# Nanobody design against the flagellar basal-body rod protein FlgC

The target was FlgC from Xanthomonadales, possibly a single domain of the protein: MAIDSILDTVRAGMSQERLRLEAASRNIANANTALPVGVEAQRWQMTVGKDFSAQLQAVPTPTREVSDPGHPLADTEGFVRYARVDMVQEMTTLMTASRGYEANVRSFNLLRGMTLRALDIGAK

The starting nanobody, numbered sequentially along its chain, was: QVQLVETGGGLVQPGGSLRLSCTASGFSSILYFMTWYRQAPGKQRELVAVIILIIDEANYTDSVRGRFTISRDNTKNMVYLQMNSLKPEDTAVYYCNVNSDSSWGQGTQVTVSS

Folding the sequences together gives this model.
Amino acid sequence: MAIDSILDTVRAGMSQERLRLEAASRNIANANTALPVGVEAQRWQMTVGKDFSAQLQAVPTPTREVSDPGHPLADTEGFVRYARVDMVQEMTTLMTASRGYEANVRSFNLLRGMTLRALDIGAK
Amino acid sequence: QVQLVETGGGLVQPGGSLRLSCTASGFSSILYFMTWYRQAPGKQRELVAVIILIIDEANYTDSVRGRFTISRDNTKNMVYLQMNSLKPEDTAVYYCNVNSDSSWGQGTQVTVSS
């Protein structure tokens, strides 16, 4: 039915926005996690798989170095490595994906309510 | 315009607990997420926790994961940070923020020492 297809589209949008929120919050929370020497820096992003389902994927990302010779994870030159996280971009994603999620929830509830009313009329 | 008030700080022994509160007002848009930061003397302000309000999910920096819990009051624009198993390295001024606003409150001091 055409309504079921529209509901599936809105549900997919909710899932994508939720995954964008999860990726951004993980990247933000990990921005100050020191990396062991030799460990590749990673960040999370939402990707669409070959079945068009959304999923989280860790991908390589640039590092930043901070001089902290006393730190347990400092290298031989006294530098500690962190994933380079664009905090402005990640915070922007939290705002835009939150707005997108809210819009999809509103659309889903309206469409579901219309379907339930149609079924109720038919039952009586 | 945004006003942030942090409360609940104090002096506590190692292994103790505190609960911080954040009240936000004066915002002109919907509140989408809230964050807790901390700043120890001589250090830069660092993120501690984030809560995404629309889906009620939180994330934490590794140094506090499992010890700190961010939560909210659904009936008010209040967010809490429950801090358990406190360590001396948690000593800092704690700040909350909403929607990554440029405005900051005065913060609340947490001191962990014997």
């Amino acid at each position: 039915m055409a309504i079921d297809s529209i509901l599936d589209t809105v549900r997919a949008g909710m899932s994508q926005e939720r995954l964008r929120l999860e990726a951004a919050s993980r990247n933000i929370a990990n921005a100050n996690t020191a990396l062991p020497v030799g460990v590749e820096a990673q960040r999370w992003q939402m990707t669409v798989g070959k079945d068009f389902s959304a999923q989280l994927q860790a991908v390589p990302t640039p590092t930043r170095e901070v001089s902290d010779p006393g730190h347990p994870l400092a290298d031989t030159e006294g530098f500690v490595r962190y994933a380079r996280v664009d905090m402005v971009q990640e915070m922007t994603t939290l705002m835009t994906a939150s707005r997108g999620y809210e819009a999809n929830v509103r659309s889903f509830n309206l469409l579901r309510g219309m379907t339930l009313r149609a079924l109720d009329i038919g039952a009586k | 315009q945004v006003q942030l008030v942090e409360t609940g700080g104090g002096l506590v022994q190692p292994g103790g607990s505190l609960r911080l509160s954040c009240t936000a007002s004066g915002f002109s848009s919907i509140l989408y997420f809230m964050t807790w930061y901390r700043q120890a003397p001589g250090k830069q302000r660092e993120l501690v926790a984030v809560i995404i309000l629309i889906i009620d999910e939180a994330n934490y920096t590794d140094s506090v994961r499992g010890r700190f819990t961010i939560s909210r009051d659904n009936t008010k624009n209040m967010v809490y940070l429950q801090m358990n198993s406190l360590k001396p390295e948690d000593t800092a001024v704690y700040y909350c923020n909403v929607n990554s606003d440029s405005s900051w409150g005065q913060g609340t001091q947490v001191t962990v020492s014997s």

All structures and binding outcomes here were computed from models rather than measured.

1. Mutating Phe33 to His, Thr35 to Val and Val50 to Pro in the starting nanobody, which served as the template, greatly decreased predicted affinity. Phe33, in CDR1, had packed against the target's Met91, Leu94 and Met95. In a shifted pose, His33 hydrogen-bonded to target Ser25 and touched Ile28 and Leu94. Val35 and Pro50 both met target Ala29, replacing contacts with Met91 and Ser25, respectively. Binder Tyr37 gained hydrogen bonds, but Tyr32 and Leu47 lost packing. The new polar contacts apparently did not compensate, though no single mutation could be blamed.

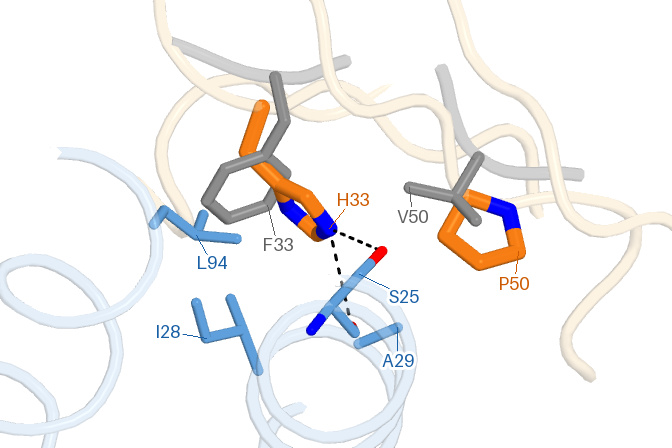
Phe33 to His and Val50 to Pro near target Ser25, Ile28, Ala29 and Leu94, with the old binder laid onto the new pose (old side chains gray, new ones orange, target residues blue). Throughout, dashed lines are the polar contacts of just the one model drawn; the discussion ignores those that don't recur across predictions.

2. With Ile52 mutated to Val in CDR2, the design was predicted to bind far more weakly. Ile52 had rested on the target's Leu21 and Leu94, and the variant could not be placed reliably. Valine is also hydrophobic and only one carbon smaller, so the contacts did not explain a loss of this size.

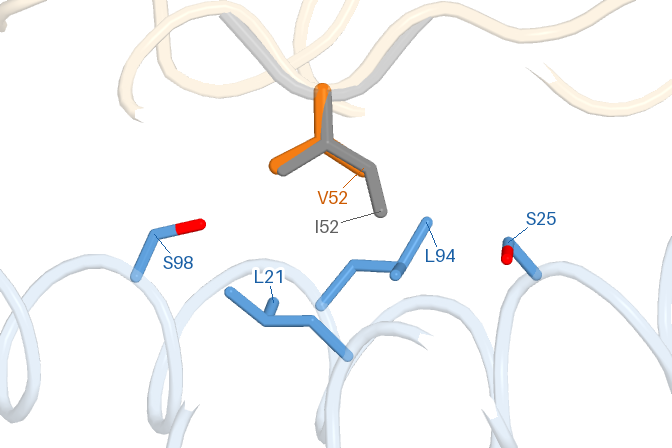
Ile52 to Val, laid onto the template's pose, near target Leu21, Ser25, Leu94 and Ser98.

3. The combination of Ile52 to Val, Glu57 to Tyr and Ser102 to Gly made the modelled interface deteriorate sharply. Glu57, in CDR2, had formed a salt bridge with target Arg18 while lying near the like-charged Glu22, and Ser102, in CDR3, had no consistent contact. No dependable pose emerged. Since Val52 alone had given a similar result, little could be learned about the other two mutations.

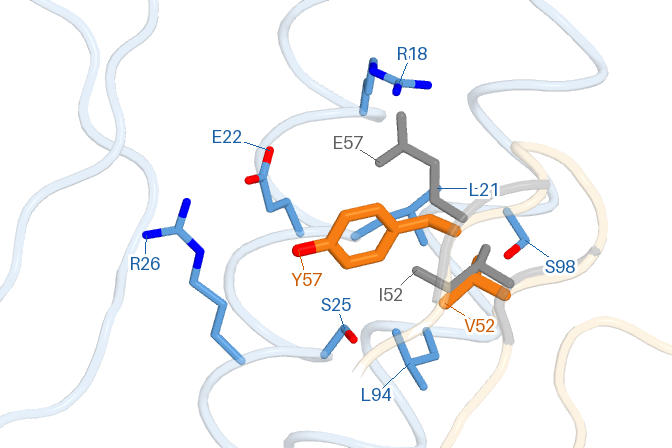
Ile52 to Val and Glu57 to Tyr, with target Arg18, Leu21, Glu22, Ser25, Arg26, Leu94 and Ser98.

4. Predicted affinity decreased when Asn59, in CDR2, became Trp. The asparagine had fitted against the target's Ser25, Arg26 and Ala29, whereas the tryptophan lay on Met87 in a shifted pose. Binder Leu47, Val50 and Ile52 lost their contacts with target Ile28, Ser25 and Leu21, respectively, although some new packing formed. The indole ring was probably too large for the original site.

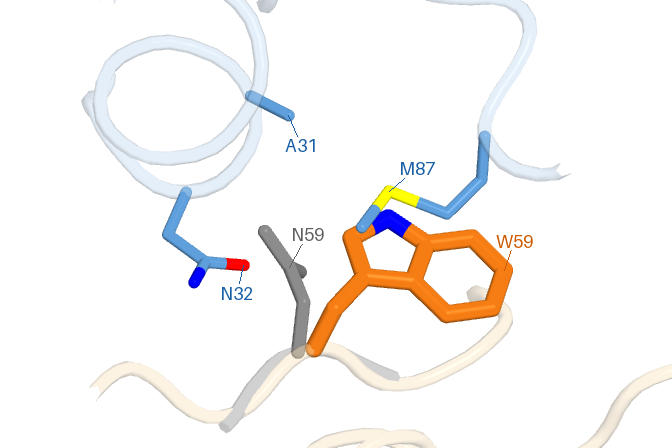
Asn59 to Trp near target Ala31, Asn32 and Met87, with the old binder laid onto the new pose.

5. Mutating Ile54 to Val in CDR2 increased predicted affinity, and this design became the template. Both side chains packed against the target's Ser98, Tyr101 and Glu102, so the contacts offered no direct explanation. The shorter branched residue may have sat more comfortably against this partly polar stretch of helix.

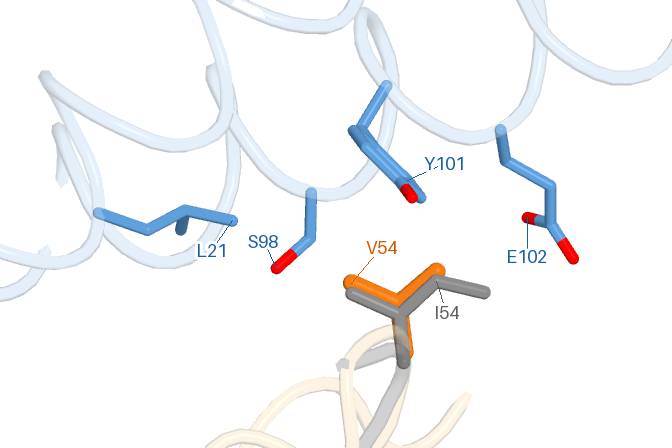
Ile54 to Val, with target Leu21, Ser98, Tyr101 and Glu102.

6. A design with Phe33 to Met, Asn59 to Asp and Asn99 to Arg was predicted to bind much more weakly than the Val54 template. In that template, Phe33 covered the target's Met91, Leu94 and Met95, Asn59 hydrogen-bonded to Ser25, and Asn99, in CDR3, grazed Met95. The variant had no reliable pose, and the loss of the ring could not be separated from the addition of two charges.

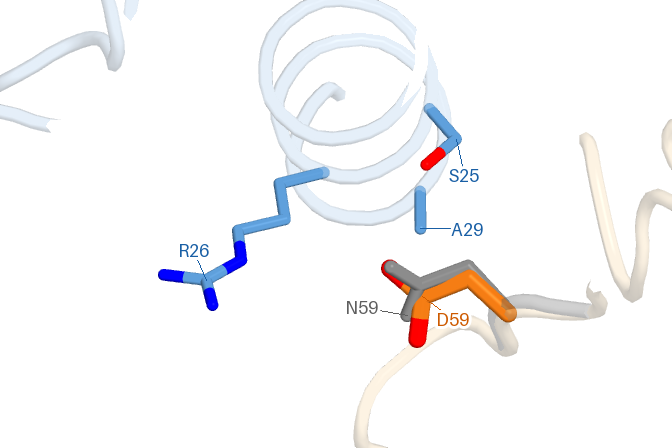
Asn59 to Asp, laid onto the template's pose, near target Ser25, Arg26 and Ala29.

7. Phe33 to Asn, made alone, greatly decreased predicted affinity. The phenyl ring had lain on a wholly nonpolar patch of the target, formed by Met91, Leu94 and Met95. A small amide would cover less of it and find no side chain there suited to strong hydrogen bonding, which may explain why the model settled on no pose.

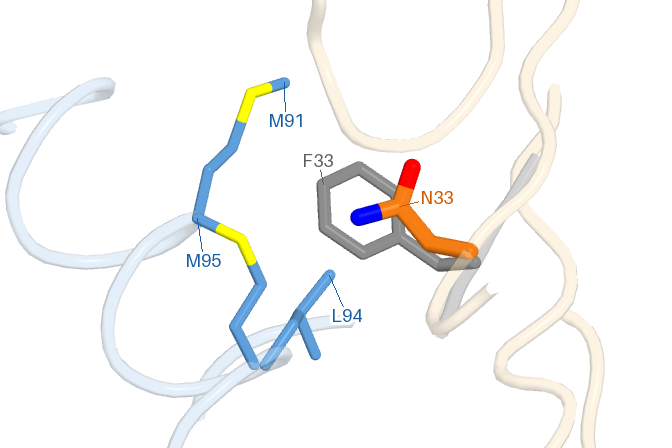
Phe33 to Asn, laid onto the template's pose, near target Met91, Leu94 and Met95.

8. The modelled interface also deteriorated severely with Phe33 to His. Histidine kept a flat aromatic ring, but a smaller and more polar one, and its placement on the target was uncertain. Aromatic character alone seemed insufficient for the methionine and leucine patch.

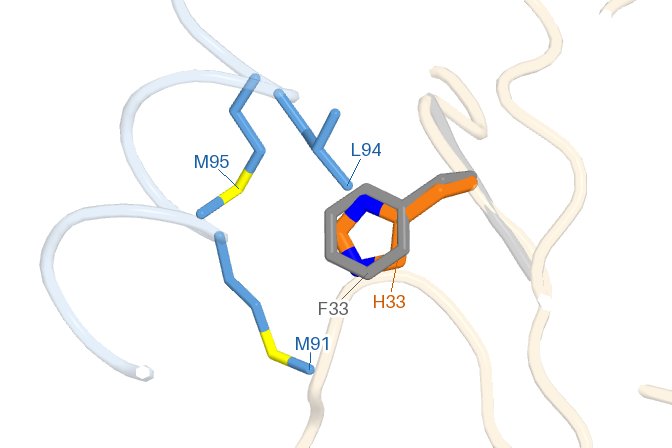
Phe33 to His, laid onto the template's pose, beside target Met91, Leu94 and Met95.

9. Together, Tyr32 to Phe, Phe33 to Thr and Asn99 to Asp caused a large fall in predicted affinity. Tyr32, in CDR1, had packed on the target's Met95, Ser98 and Arg99, next to the patch held by Phe33. The design removed a hydroxyl and a ring and put a charge at a position that had brushed target Met95. No credible pose resulted, and the change at position 33 may have been enough to account for that.

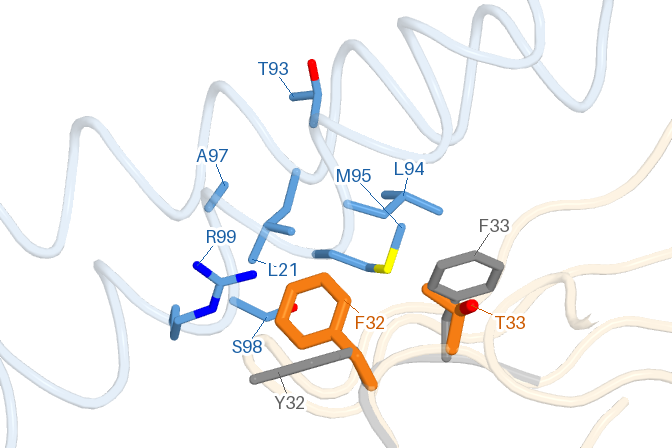
Tyr32 to Phe and Phe33 to Thr, laid onto the template's pose, near target Leu21, Thr93, Leu94, Met95, Ala97, Ser98 and Arg99.

10. Ser100 to Thr, in CDR3, left predicted affinity essentially unchanged, and the template was kept. Serine had packed on target Met91, while threonine only skimmed Met95. Elsewhere, binder Lys43 formed a salt bridge with target Asp68, Glu46 met Asn32, and Ile52 met Ser25. The extra methyl group seemed to be tolerated, but the added contacts brought no net benefit.

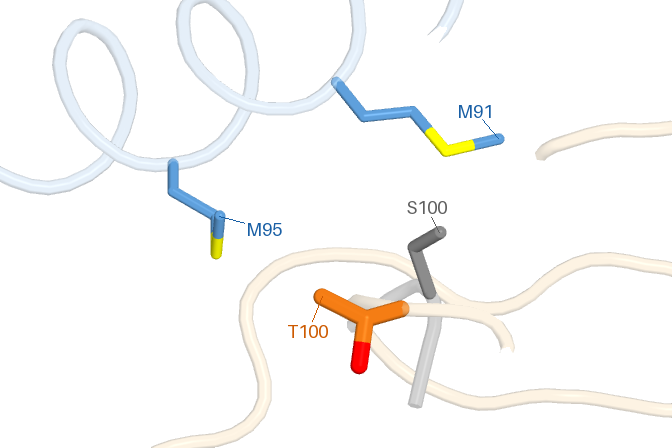
Ser100 to Thr, with target Met91 and Met95.

11. With Tyr32 to Glu, Phe33 to Trp and Asn99 to Asp, the nanobody was predicted to bind far more weakly. Glu32 might in principle have paired with target Arg99, but no trustworthy pose was found. The design altered both CDR1 rings that had packed around target Met95 and introduced two acids nearby. Tryptophan's own effect therefore remained unknown.

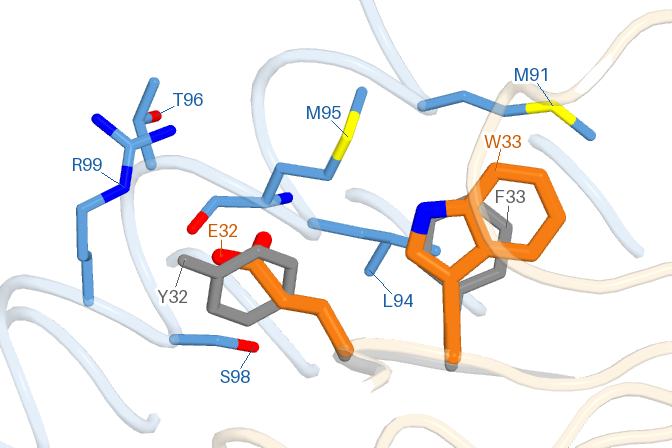
Phe33 to Trp and Tyr32 to Glu, laid onto the template's pose, near target Met91, Leu94, Met95, Thr96, Ser98 and Arg99.

12. Replacing only Phe33 with Met sharply decreased predicted affinity. Methionine is nonpolar and chemically resembles the target's Met91, Leu94 and Met95, yet the design lacked a well-defined pose. This suggested that the patch needed the broad, rigid face of the phenyl ring as well as its hydrophobicity.

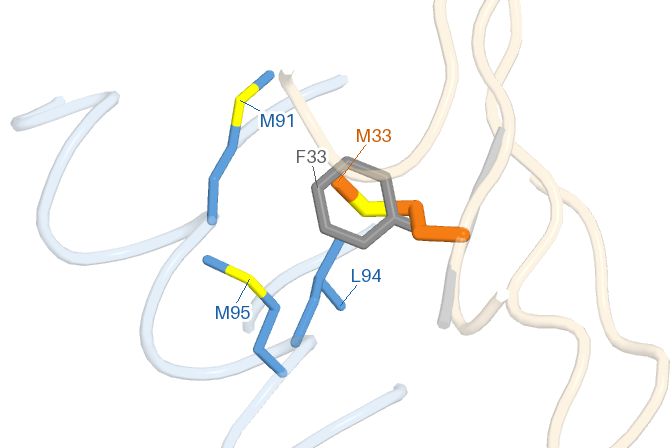
Phe33 to Met, laid onto the template's pose, with target Met91, Leu94 and Met95.

13. Val54 to Gly made the modelled interface much worse. Glycine removed the side chain that had packed on the target's Ser98, Tyr101 and Glu102, and the binder could no longer be positioned with confidence. Trimming isoleucine to valine had helped, but some nonpolar bulk was evidently needed. Glycine may also have loosened the loop.

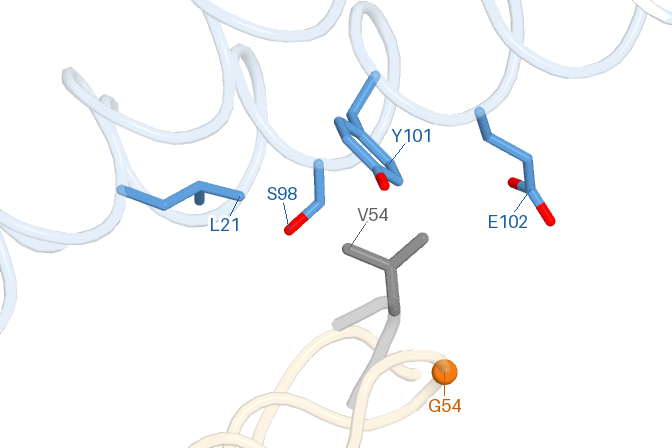
Val54 to Gly, laid onto the template's pose, near target Leu21, Ser98, Tyr101 and Glu102.

14. Predicted affinity dropped steeply for Tyr32 to Phe, Ile55 to Leu and Glu57 to Arg. Ile55, in CDR2, had packed against the target's Arg18, Leu21 and Tyr101. Arg57 would have replaced the salt bridge to target Arg18 with a repulsion, although it might have attracted Glu22. With three mutations and no reliable pose, the cause stayed open.

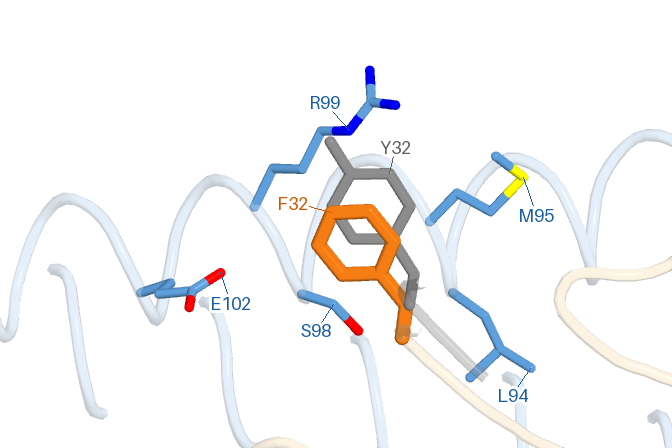
Tyr32 to Phe, with target Leu94, Met95, Ser98, Arg99 and Glu102.

15. The Ser100 to Phe design was predicted to bind much more weakly. Serine had touched target Met91, a plausible partner for a phenyl ring, but the variant gave no convincing pose. Because threonine had been tolerated, the likely problem was a lack of room beside the patch already occupied by binder Phe33.

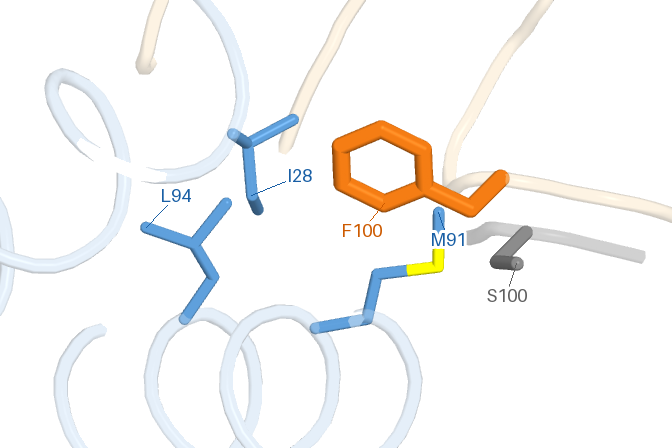
Ser100 to Phe, with target Ile28, Met91 and Leu94.

16. Combining Phe33 to Ile, Glu57 to Leu and Asn59 to Thr decreased predicted affinity. The nanobody adopted a different pose, with Ile33 on the target's Ser107, Leu110 and Met114, Leu57 on Ile6 and Thr9, and Thr59 on Ile6. The former packing on target Met91, Leu94 and Met95 was gone from position 33, as were the Arg18 salt bridge and Ser25 hydrogen bond from the other two. The result said little about how each residue would suit the original site.

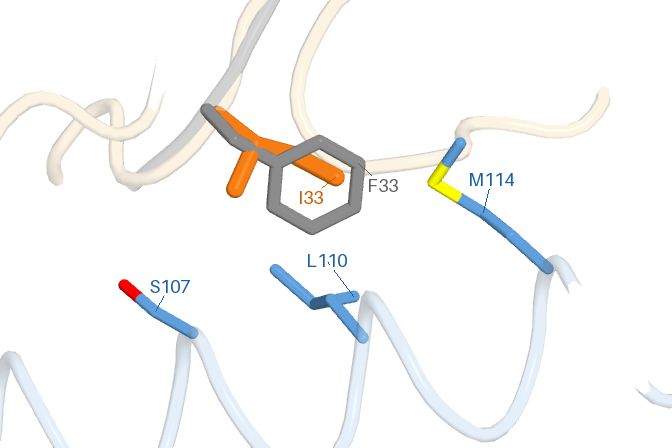
Phe33 to Ile near target Ser107, Leu110 and Met114, with the old binder laid onto the new pose.

17. Phe33 to Lys brought a large deterioration in the modelled interface. In the template's pose, lysine would have placed a charge against the target's Met91, Leu94 and Met95, with no acid among them to offset the cost of shedding water. The model found no dependable alternative.

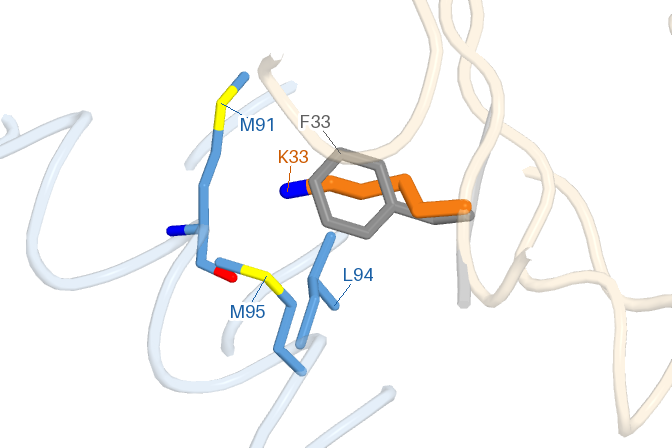
Phe33 to Lys, laid onto the template's pose, near target Met91, Leu94 and Met95.

18. On its own, Phe33 to Ile greatly decreased predicted affinity and left the pose undetermined. Like methionine, isoleucine offered a nonpolar surface to the target's Met91, Leu94 and Met95. Its branched shape presumably could not reproduce the reach and flat face of phenylalanine.

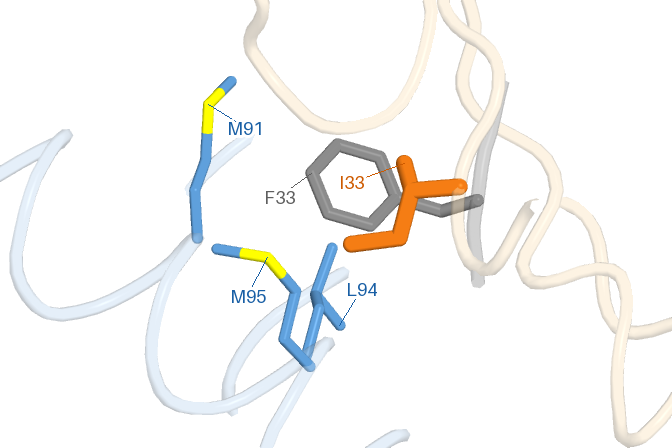
Phe33 to Ile, laid onto the template's pose, beside target Met91, Leu94 and Met95.

19. The design with Ile52 to Val, Glu57 to Leu and Ser100 to Gly was predicted to bind more tightly and became the template. Val52 kept the packing on target Leu21 and Leu94, while Gly100 only brushed Met91. Leu57 gave up the salt bridge to target Arg18 and packed on Leu21 and Glu22. Removing the repulsion with Glu22 and adding nonpolar contact may have outweighed that loss, but no mutation could be credited individually. Val52 had been very unfavorable in the starting nanobody, so its effect apparently depended on the surrounding sequence.

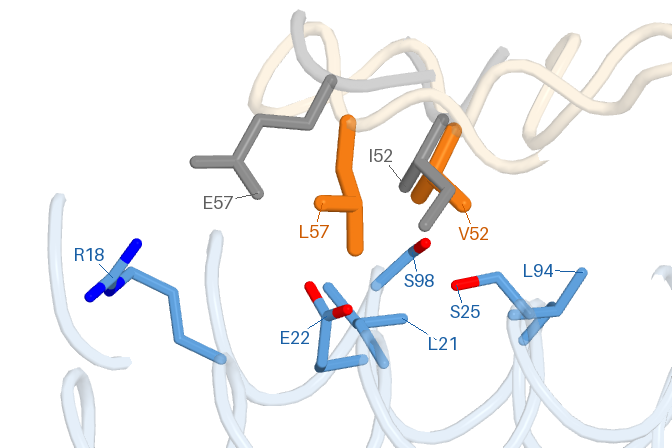
Ile52 to Val and Glu57 to Leu, with target Arg18, Leu21, Glu22, Ser25, Leu94 and Ser98.

Design 19 was the best overall. It carried Val52, Val54, Leu57 and Gly100, had a confidently modelled interface, and was predicted to bind far more tightly than the starting nanobody.

Its sequence was: QVQLVETGGGLVQPGGSLRLSCTASGFSSILYFMTWYRQAPGKQRELVAVIVLVIDLANYTDSVRGRFTISRDNTKNMVYLQMNSLKPEDTAVYYCNVNGDSSWGQGTQVTVSS

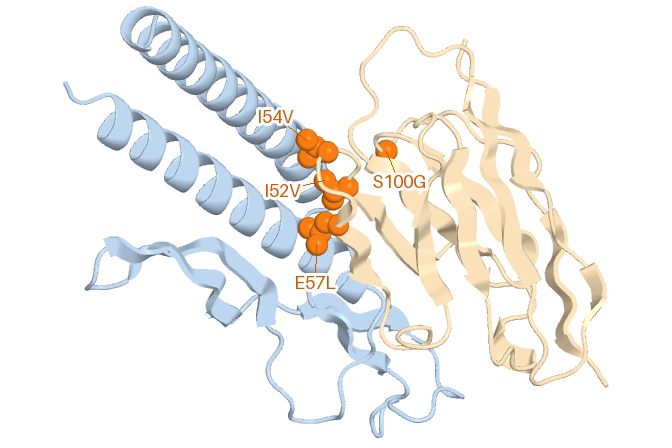
The final complex, with the target pale blue, the binder pale orange and the side chains that differ from the start as orange spheres.

The predictions favored a largely nonpolar binder surface spanning two helical stretches of FlgC, Arg18 to Asn30 and Met91 to Glu102. The clearest preference was for Phe at binder position 33, against target Met91, Leu94 and Met95, where Asn, His, Met, Lys and Ile each caused a large predicted loss. Beside it, binder Tyr32 packed on the same helix and hydrogen-bonded to target Arg99, though it was never varied alone.

In CDR2, the predictions favored compact aliphatic side chains, with Val54 preferred to Ile or Gly against target Ser98, Tyr101 and Glu102. Binder Val52, Ile55 and Leu57 gathered around target Leu21, but Val52 and Leu57 were supported only together, alongside Val54 and Gly100. In that setting the salt bridge to target Arg18 was dispensable. The small polar Asn59 suited target Ser25, while binder Val50 and the framework residues Leu47 and Asp62 extended the interface over target Ser25, Ile28, Ala29 and Thr33. Position 100 accommodated small residues. The changes to avoid, by these predictions, were replacing Phe33, removing the side chain at 54, shortening Ile52 in isolation, and placing a bulky ring at 59 or 100.